The target is a type II toxin-antitoxin system RelE/ParE family toxin from Anaerolineae.

Target sequence: MAQEVRSVKYRVVYTPQAEKSLEKLADKAPQIAKDILGKIEWLAEKTDEIHHERLRGHRDFSLHCGQYRILYLWDRKGGKIIIELIGKHDEVYHKLRR

Starting binder, a nanobody numbered sequentially along its chain: DVQLVESGGGVVQPGGSLRLSCVASGYDISHLSVGWYRQAPGKEREKVAHIHTSGDTEYADSAKGRFTISRDESKNTVYLQMNSLRPEDTAAYYCRAFVIPEVEIYWGQGTLVTVSS

This is the structural model for those sequences.
């Protein structure tokens, strides 16, 4: 019997900050918002199959969508991806430094 | 399509309370980022309260300490509890939902709140 590889789809959770970024993009640049959401869905579907690129010195992982960065936490036990920040490079790193 | 139906508006005396309801259909409320907005005659529509998909809440300065937004997932409903009402709170109140996976915004048709003696 061929081994069936089942793609375990992770549940996606958004922080309020990530939510606000998406809502602002939906208003000002809806295609960019749709591209970002498509990348997040790809991440949720392929979480166990891909290489996750970790930010040096942080616990967060980073995903690229054009000029935008999607910072997330991978909760393997909970089966979820927590989207923490969405923004351009400088915006994301500024918020990480507190 | 998502539909939002507000209810619970009415006429109340200053200092009174009202609870507004926003019933969603066509989508699970847990995936909606929902805000309550109001528009008084001659004024621009303003956000008064918001509940994120995470459950975190935010309030306008004019509403802090008096209004509470909450949701009941079993009834697919978001509430706005309004206490210590003032004449300045008189407005049409609207529910607005941002549907994150769809990048879509929906509005309810509104419910009228009148605060007068």
């Amino acid at each position: 019997m061929a081994q069936e590889v089942r793609s375990v789809k992770y549940r996606v959770v958004y922080t309020p900050q990530a939510e606000k970024s998406l809502e602002k993009l939906a208003d000002k640049a809806p295609q960019i918002a749709k591209d970002i959401l498509g990348k997040i869905e790809w991440l949720a579907e392929k979480t166990d199959e891909i290489h996750h690129e970790r930010l040096r010195g942080h616990r967060d992982f980073s995903l690229h969508c054009g000029q935008y960065r999607i910072l997330y936490l991978w909760d393997r036990k909970g089966g979820k991806i927590i989207i923490e920040l969405i923004g351009k490079h400088d915006e994301v790193y500024h918020k990480l430094r507190r | 399509d998502v539909q939002l139906v507000e209810s619970g508006g009415g006429v109340v005396q200053p200092g009174g309370s009202l609870r507004l309801s926003c019933v969603a259909s066509g989508y699970d409320i847990s995936h909606l980022s929902v805000g309550w907005y109001r528009q008084a005659p001659g004024k621009e529509r303003e956000k008064v309260a918001h509940i994120h998909t995470s459950g975190d809440t935010e309030y306008a300065d004019s509403a802090k300490g008096r209004f509470t937004i909450s949701r009941d997932e079993s009834k697919n409903t978001v509430y706005l509890q309004m206490n210590s009402l003032r004449p300045e709170d008189t407005a049409a109140y609207y529910c607005r939902a941002f549907v994150i996976p769809e990048v879509e915004i929906y509005w309810g048709q509104g419910t009228l709140v009148t605060v007068s003696s």

All structures and outcomes below come from a structural model and, though plausible, have not been verified by experiment.

The first mutant combines H52Y in the binder's CDR2 with P101F and V103Q in CDR3. H52 lies against target P16, E19 and K20 and hydrogen-bonds to E19, P101 grazes target L37, and V103 rests on target A26, A33, K34 and L37. The set is predicted to be tolerated, ranking level with the starting design, which is kept. Y52 covers the same residues without the hydrogen bond, F101 remains peripheral, and Q103 loses only K34. The histidine's hydrogen bond may therefore be dispensable when another ring fills its place.

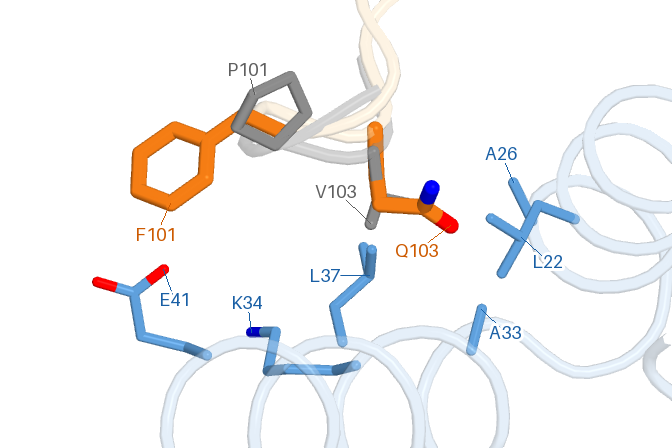
V103Q and P101F near target A26, A33, K34 and L37, with old side chains in gray, new ones in orange and target residues in blue. Dashes in these pictures mark polar contacts in a single prediction; only those that persist from model to model count as bonds in the text.

The next mutant carries E58D, I100G and V103G. In CDR2, E58 forms a salt bridge with target K20, while in CDR3, I100 contacts target Y14 and E19 and V103 covers the patch around target A33. This mutant ranks far lower, and the model cannot place it reliably. Two glycines remove nonpolar surface and probably loosen CDR3, and aspartate has a shorter reach than glutamate, but these effects cannot be separated.

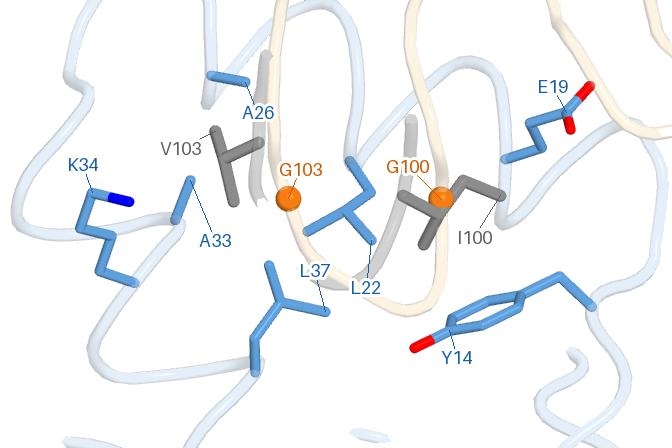
V103G and I100G with target Y14, E19, A26, A33 and L37.

F98L alters a single CDR3 residue, whose ring sits against target L22, E23 and A26. The change is predicted to be severely damaging. Of those contacts, L98 retains only A26. The binder shifts, its H52 no longer lies flush against target E19, and its R96 gains a salt bridge with target D27. Leucine is also hydrophobic, so this site seems to need the breadth and flat shape of the ring.

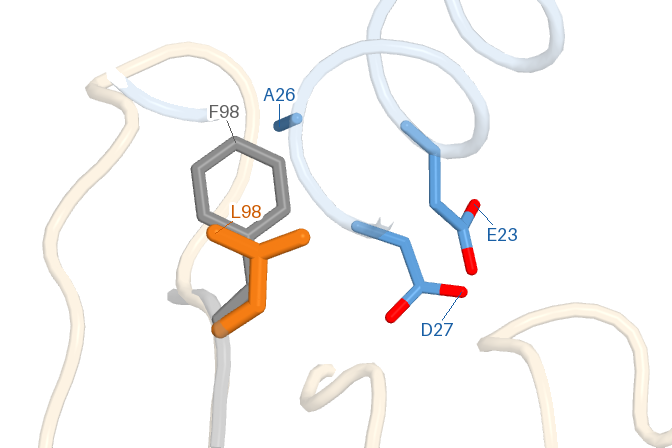
F98L with target E23, A26 and D27, the old binder overlaid on the new pose.

Another mutant joins S54G, F98I and I100L. S54, in CDR2, only brushes target Y14, P16 and E19, whereas F98 and I100 make substantial contact from target Y14 to A26. The result ranks far below the starting design, with no dependable binding geometry. Given the effect of F98L, loss of the ring is a likely contributor, although the other changes may add to it.

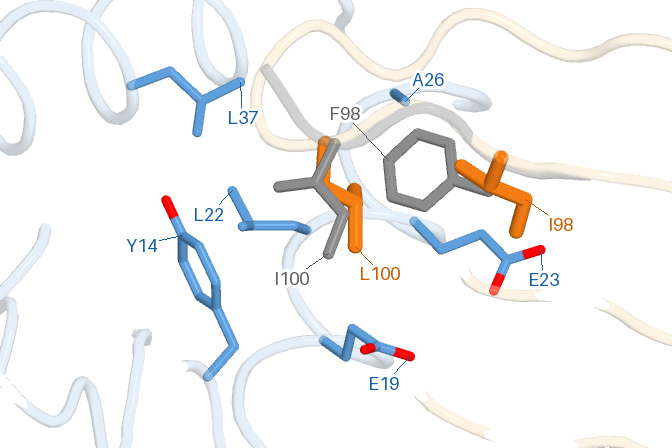
F98I and I100L with target Y14, E19, L22, E23 and A26, the mutant overlaid on the earlier design's pose.

T53S, R96N and I100L are then made together. T53, in CDR2, nestles against target E19 and hydrogen-bonds to it through both backbone and side chain. R96, in CDR3, pairs with target E23, and I100 touches target Y14 and E19. A large drop in rank follows. S53 keeps the hydrogen bonds but not the close packing, N96 hardly reaches E23, and L100 exchanges E19 for target L22 and L37. Both the missing salt bridge and the thinner cover around E19 could be responsible.

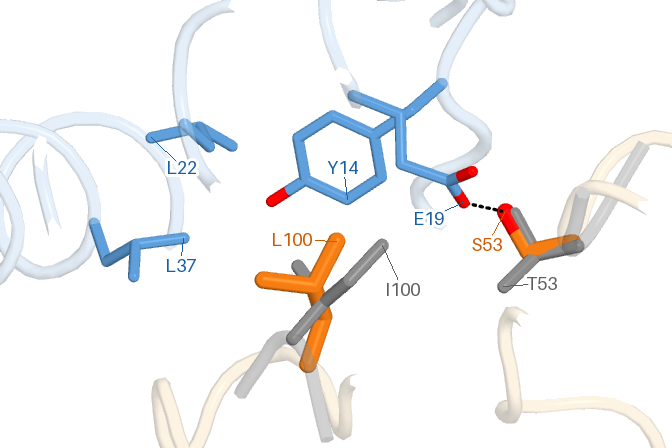
I100L and T53S with target Y14, E19, L22 and L37.

P101A replaces the CDR3 proline that makes only glancing contact with target L37. This change is predicted to be advantageous, and the mutant becomes the best design so far. A101 touches L37 just as lightly, so the contacts do not explain the gain. Releasing proline's backbone constraint may let the loop settle more comfortably.

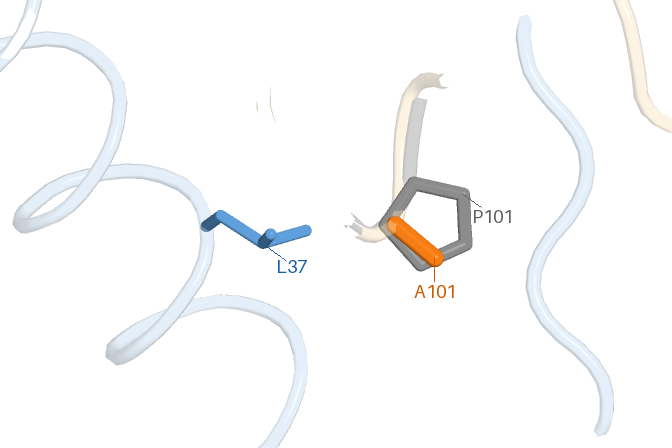
P101A beside target L37.

With A101 carried forward, the next mutant adds H52K, S54I and F98M. H52 spans target P16, E19 and K20, S54 skims target Y14 and P16, and F98 lies across target L22, E23 and A26. The combination ranks much lower than the best design so far, and its placement on the target is uncertain. Two rings give way to flexible chains, and K52 might also be repelled by target K20, though no single change can be blamed.

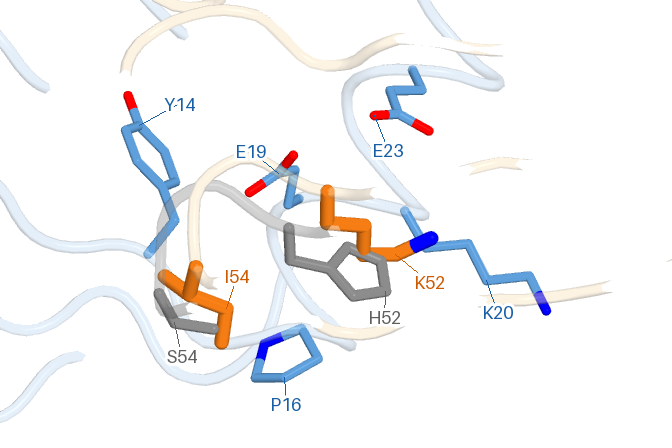
H52K and S54I with target Y14, P16, E19, K20 and E23.

H50Y, R96K and F98R follow. H50, in CDR2, is in marginal contact with target E19 and E23, R96 bridges to E23, and F98 covers the adjoining surface. The set is predicted to be highly damaging, and no trustworthy complex emerges. Although arginine might appear to suit the acidic target helix, at position 98 it would put a charge near the nonpolar L22 and A26, which is one possible cause.

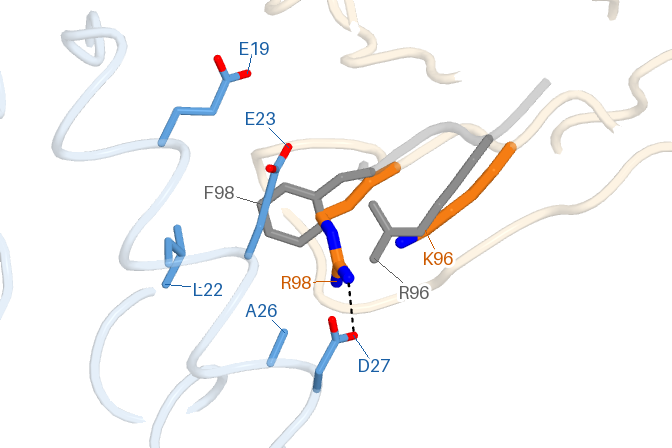
F98R and R96K with target E19, L22, E23, A26 and D27.

I105P changes a residue late in CDR3 that lightly touches target E23 and D27. It ranks lower than the best design so far. P105 has no persistent contact with the target. Proline also lacks a backbone NH and restricts the chain, so it may disturb the base of the loop.

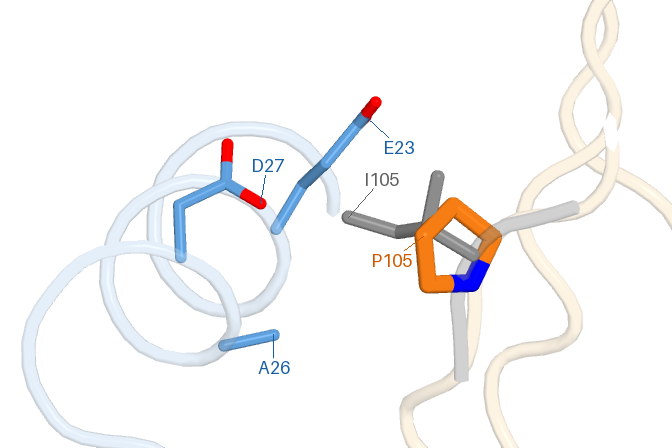
I105P with target E23, A26 and D27.

The next mutant comprises E58P, R96N and V103Q. E58 and R96 make salt bridges with target K20 and E23, respectively, and V103 sits on target A26, A33, K34 and L37. It falls far in rank, and the model finds no convincing way to dock it. Q103 appears in an earlier tolerated mutant, so suspicion falls mainly on removing both charges and on placing proline in the strand at the end of CDR2.

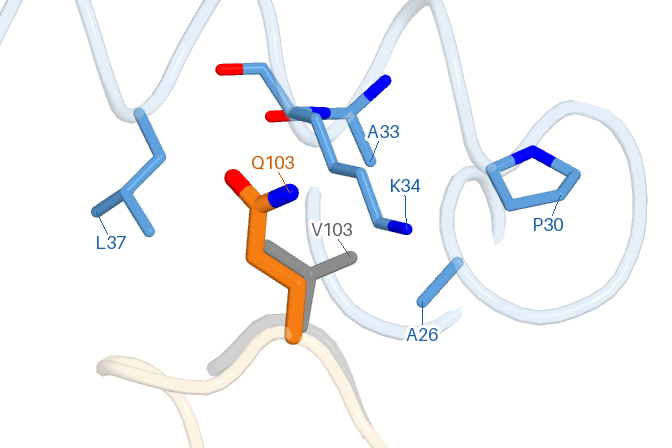
V103Q with target A26, A33, K34 and L37, the mutant overlaid on the earlier design's pose.

S33T, D56Y and F98N alter all three binding loops. S33, in CDR1, touches and hydrogen-bonds to target E19, D56 in CDR2 leans on target P16, and F98 contacts target L22, E23 and A26. The predicted damage is large, and the binder's position is left unresolved. A small polar asparagine is probably a poor substitute for the ring at 98, which makes the other two changes hard to judge.

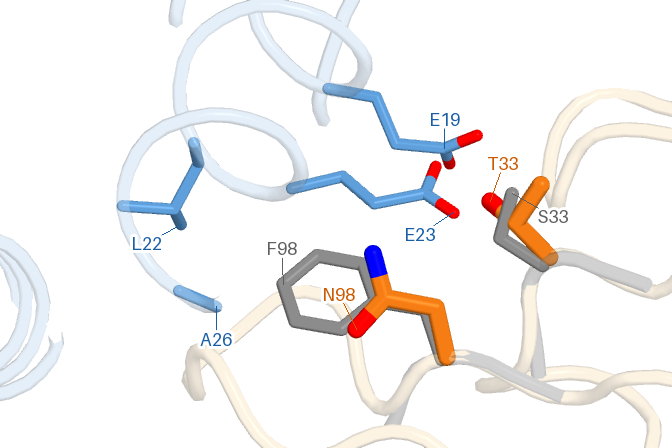
F98N and S33T with target E19, L22, E23 and A26, the mutant overlaid on the earlier design's pose.

E102R reverses the charge of a CDR3 residue at the fringe of target K34 and L37. The rank is essentially unchanged, and the change is not kept. R102 has the same faint contacts, suggesting that this position is too exposed for its charge to matter much.

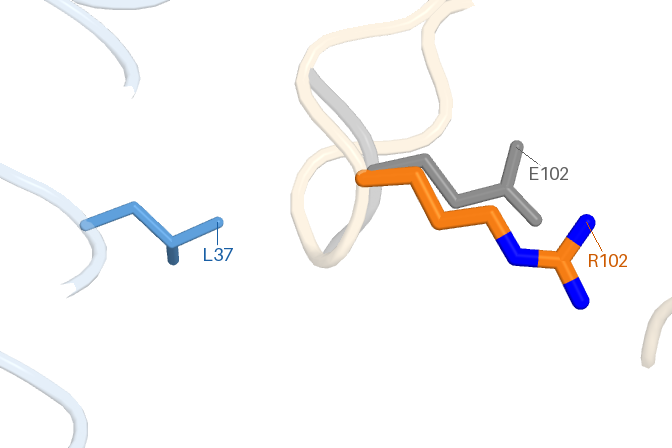
E102R beside target L37.

S54Y, E58K and R96K come next. S54 just reaches target Y14 and P16, while E58 pairs with target K20 and R96 with target E23. Together they are predicted to be tolerated, leaving the best design so far in place. Y54 lies on Y14 and P16 and hydrogen-bonds to the Y14 backbone. K58 loses contact with the target, but binder D56 takes over the bridge to K20, and K96 pairs with target D27. Elsewhere, binder S33 gains a hydrogen bond to E23 and V103 reaches target L22, while H52 lets go of target P16 and E19. Gains and losses appear to cancel, with the charged residues able to trade partners.

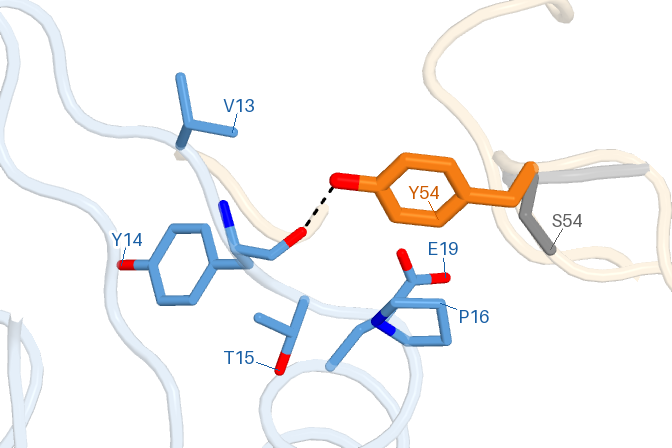
S54Y with target Y14, T15, P16 and E19, the old binder overlaid on the new pose.

V103A trims the side chain that contacts target A26, A33, K34 and L37. This mutant ranks about level with the best design so far and is not carried forward. A103 only skims those residues, while binder E104 forms a new salt bridge with K34. Either that bridge compensates or the valine contributes less than its contacts suggest.

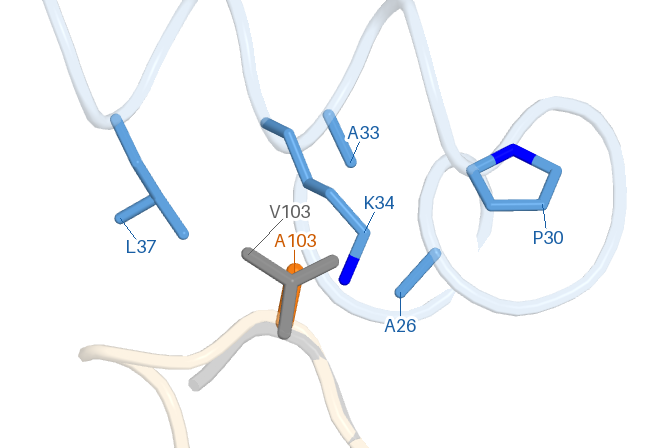
V103A with target A26, P30, A33, K34 and L37.

A further mutant has S54A, F98I and V103I. S54 lies at the rim near target Y14 and P16, F98 sits on target L22, E23 and A26, and V103 occupies the neighboring patch. It ranks far lower and yields no well-defined complex. Positions 54 and 103 have accepted other substitutions, so F98I is the likeliest cause, though it is not tested alone.

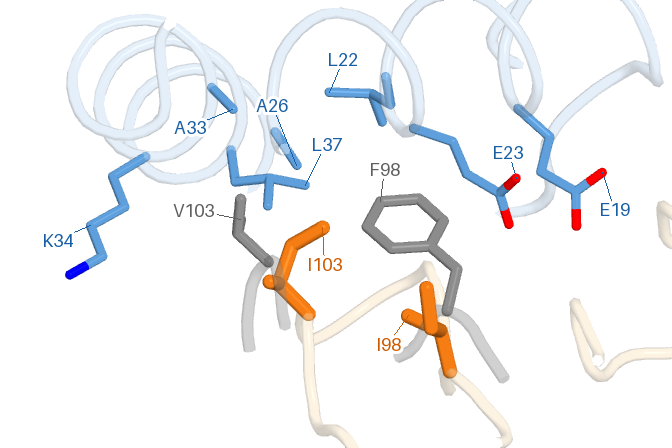
V103I and F98I with target L22, E23, A26, A33, K34 and L37.

H52F, E102R and I105L are introduced together. H52 contacts target P16, E19 and K20, with a hydrogen bond to E19. E102 grazes target K34 and L37, and I105 grazes target E23 and D27. The mutant ranks higher, and all three changes join A101 in the best design so far. F52 keeps the packing without the hydrogen bond, R102 just brushes L37, and L105 now lies firmly against target E23, A26 and D27. Leucine's different branching may fit the helix better, and phenylalanine may suit the nonpolar parts of P16 and K20. E102R is neutral alone, which points toward the other two changes without singling out either.

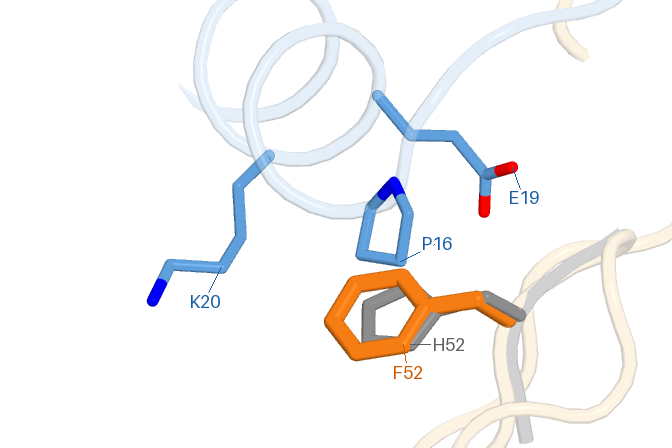
H52F with target P16, E19 and K20.

On this background, the next mutant makes S33A, S54P and R96W. S33 hydrogen-bonds to target E19, S54 lightly meets target P16 and E19, and R96 now bridges both target E23 and D27. These changes are predicted to be strongly damaging. Binder A33 cannot supply the hydrogen bond, P54 stays marginal near target Y14 and E19, and W96 rests on E23 without pairing with either acid. Binder T53 also loses its packing against E19, as does L105 against E23. Removing polar partners from the target's acidic residues is a plausible cause, and proline may additionally strain CDR2.

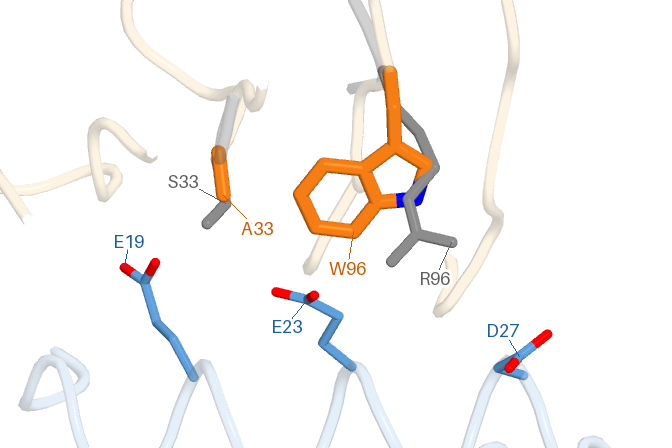
R96W and S33A with target E19, E23 and D27.

V103A is also tested on this background, where the valine still contacts target A26, A33, K34 and L37. Again the change is predicted to be tolerated without benefit, and valine stays. A103 retains close contact only with target A33, and binder S33 sits less snugly against target E19. No new salt bridge appears this time, which suggests that bulk at position 103 is not essential.

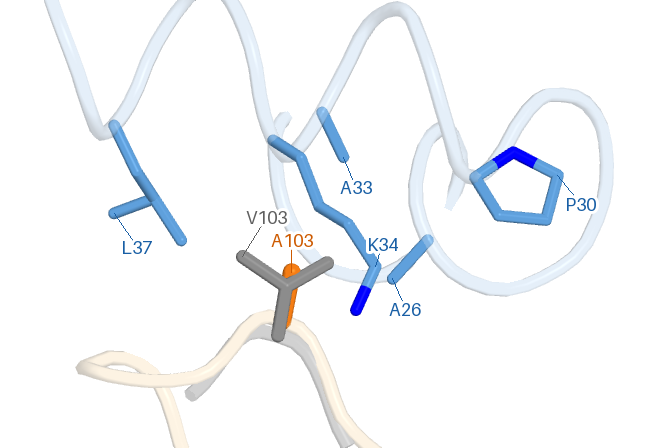
V103A with target A26, P30, A33, K34 and L37.

The best design overall carries H52F, P101A, E102R and I105L. It ranks far higher than the starting design, and its interface is predicted with confidence.

Final sequence: DVQLVESGGGVVQPGGSLRLSCVASGYDISHLSVGWYRQAPGKEREKVAHIFTSGDTEYADSAKGRFTISRDESKNTVYLQMNSLRPEDTAAYYCRAFVIARVELYWGQGTLVTVSS

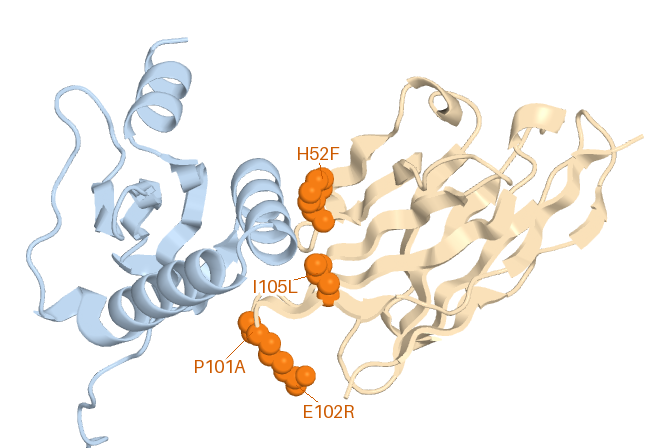
The final complex, with the target in pale blue, the binder in pale orange and the side chains that differ from the start as orange spheres.

The predictions favor a binder that covers the target helix from P16 to D27 with rings and nonpolar chains while giving its acidic residues polar partners. The clearest requirement is F98 against target L22, E23 and A26, since leucine alone is severely damaging and every mutant lacking this ring ranks far lower. The favored design also has an aromatic residue at 52 over target P16, E19 and K20, hydrogen-bond donors at 33 and 53 for E19, isoleucine at 100 against target Y14 and E19, and leucine at 105 along target E23, A26 and D27. A positive residue at 96 suits E23 and D27, and an acid at 58 or 56 can pair with K20. These preferences rest largely on combined changes and are less certain. Alanine is favored over proline at 101, while 102 and 103 allow some latitude. The predictions argue against proline at 105 and, more tentatively, against a neutral residue at 96 or glycines at both 100 and 103.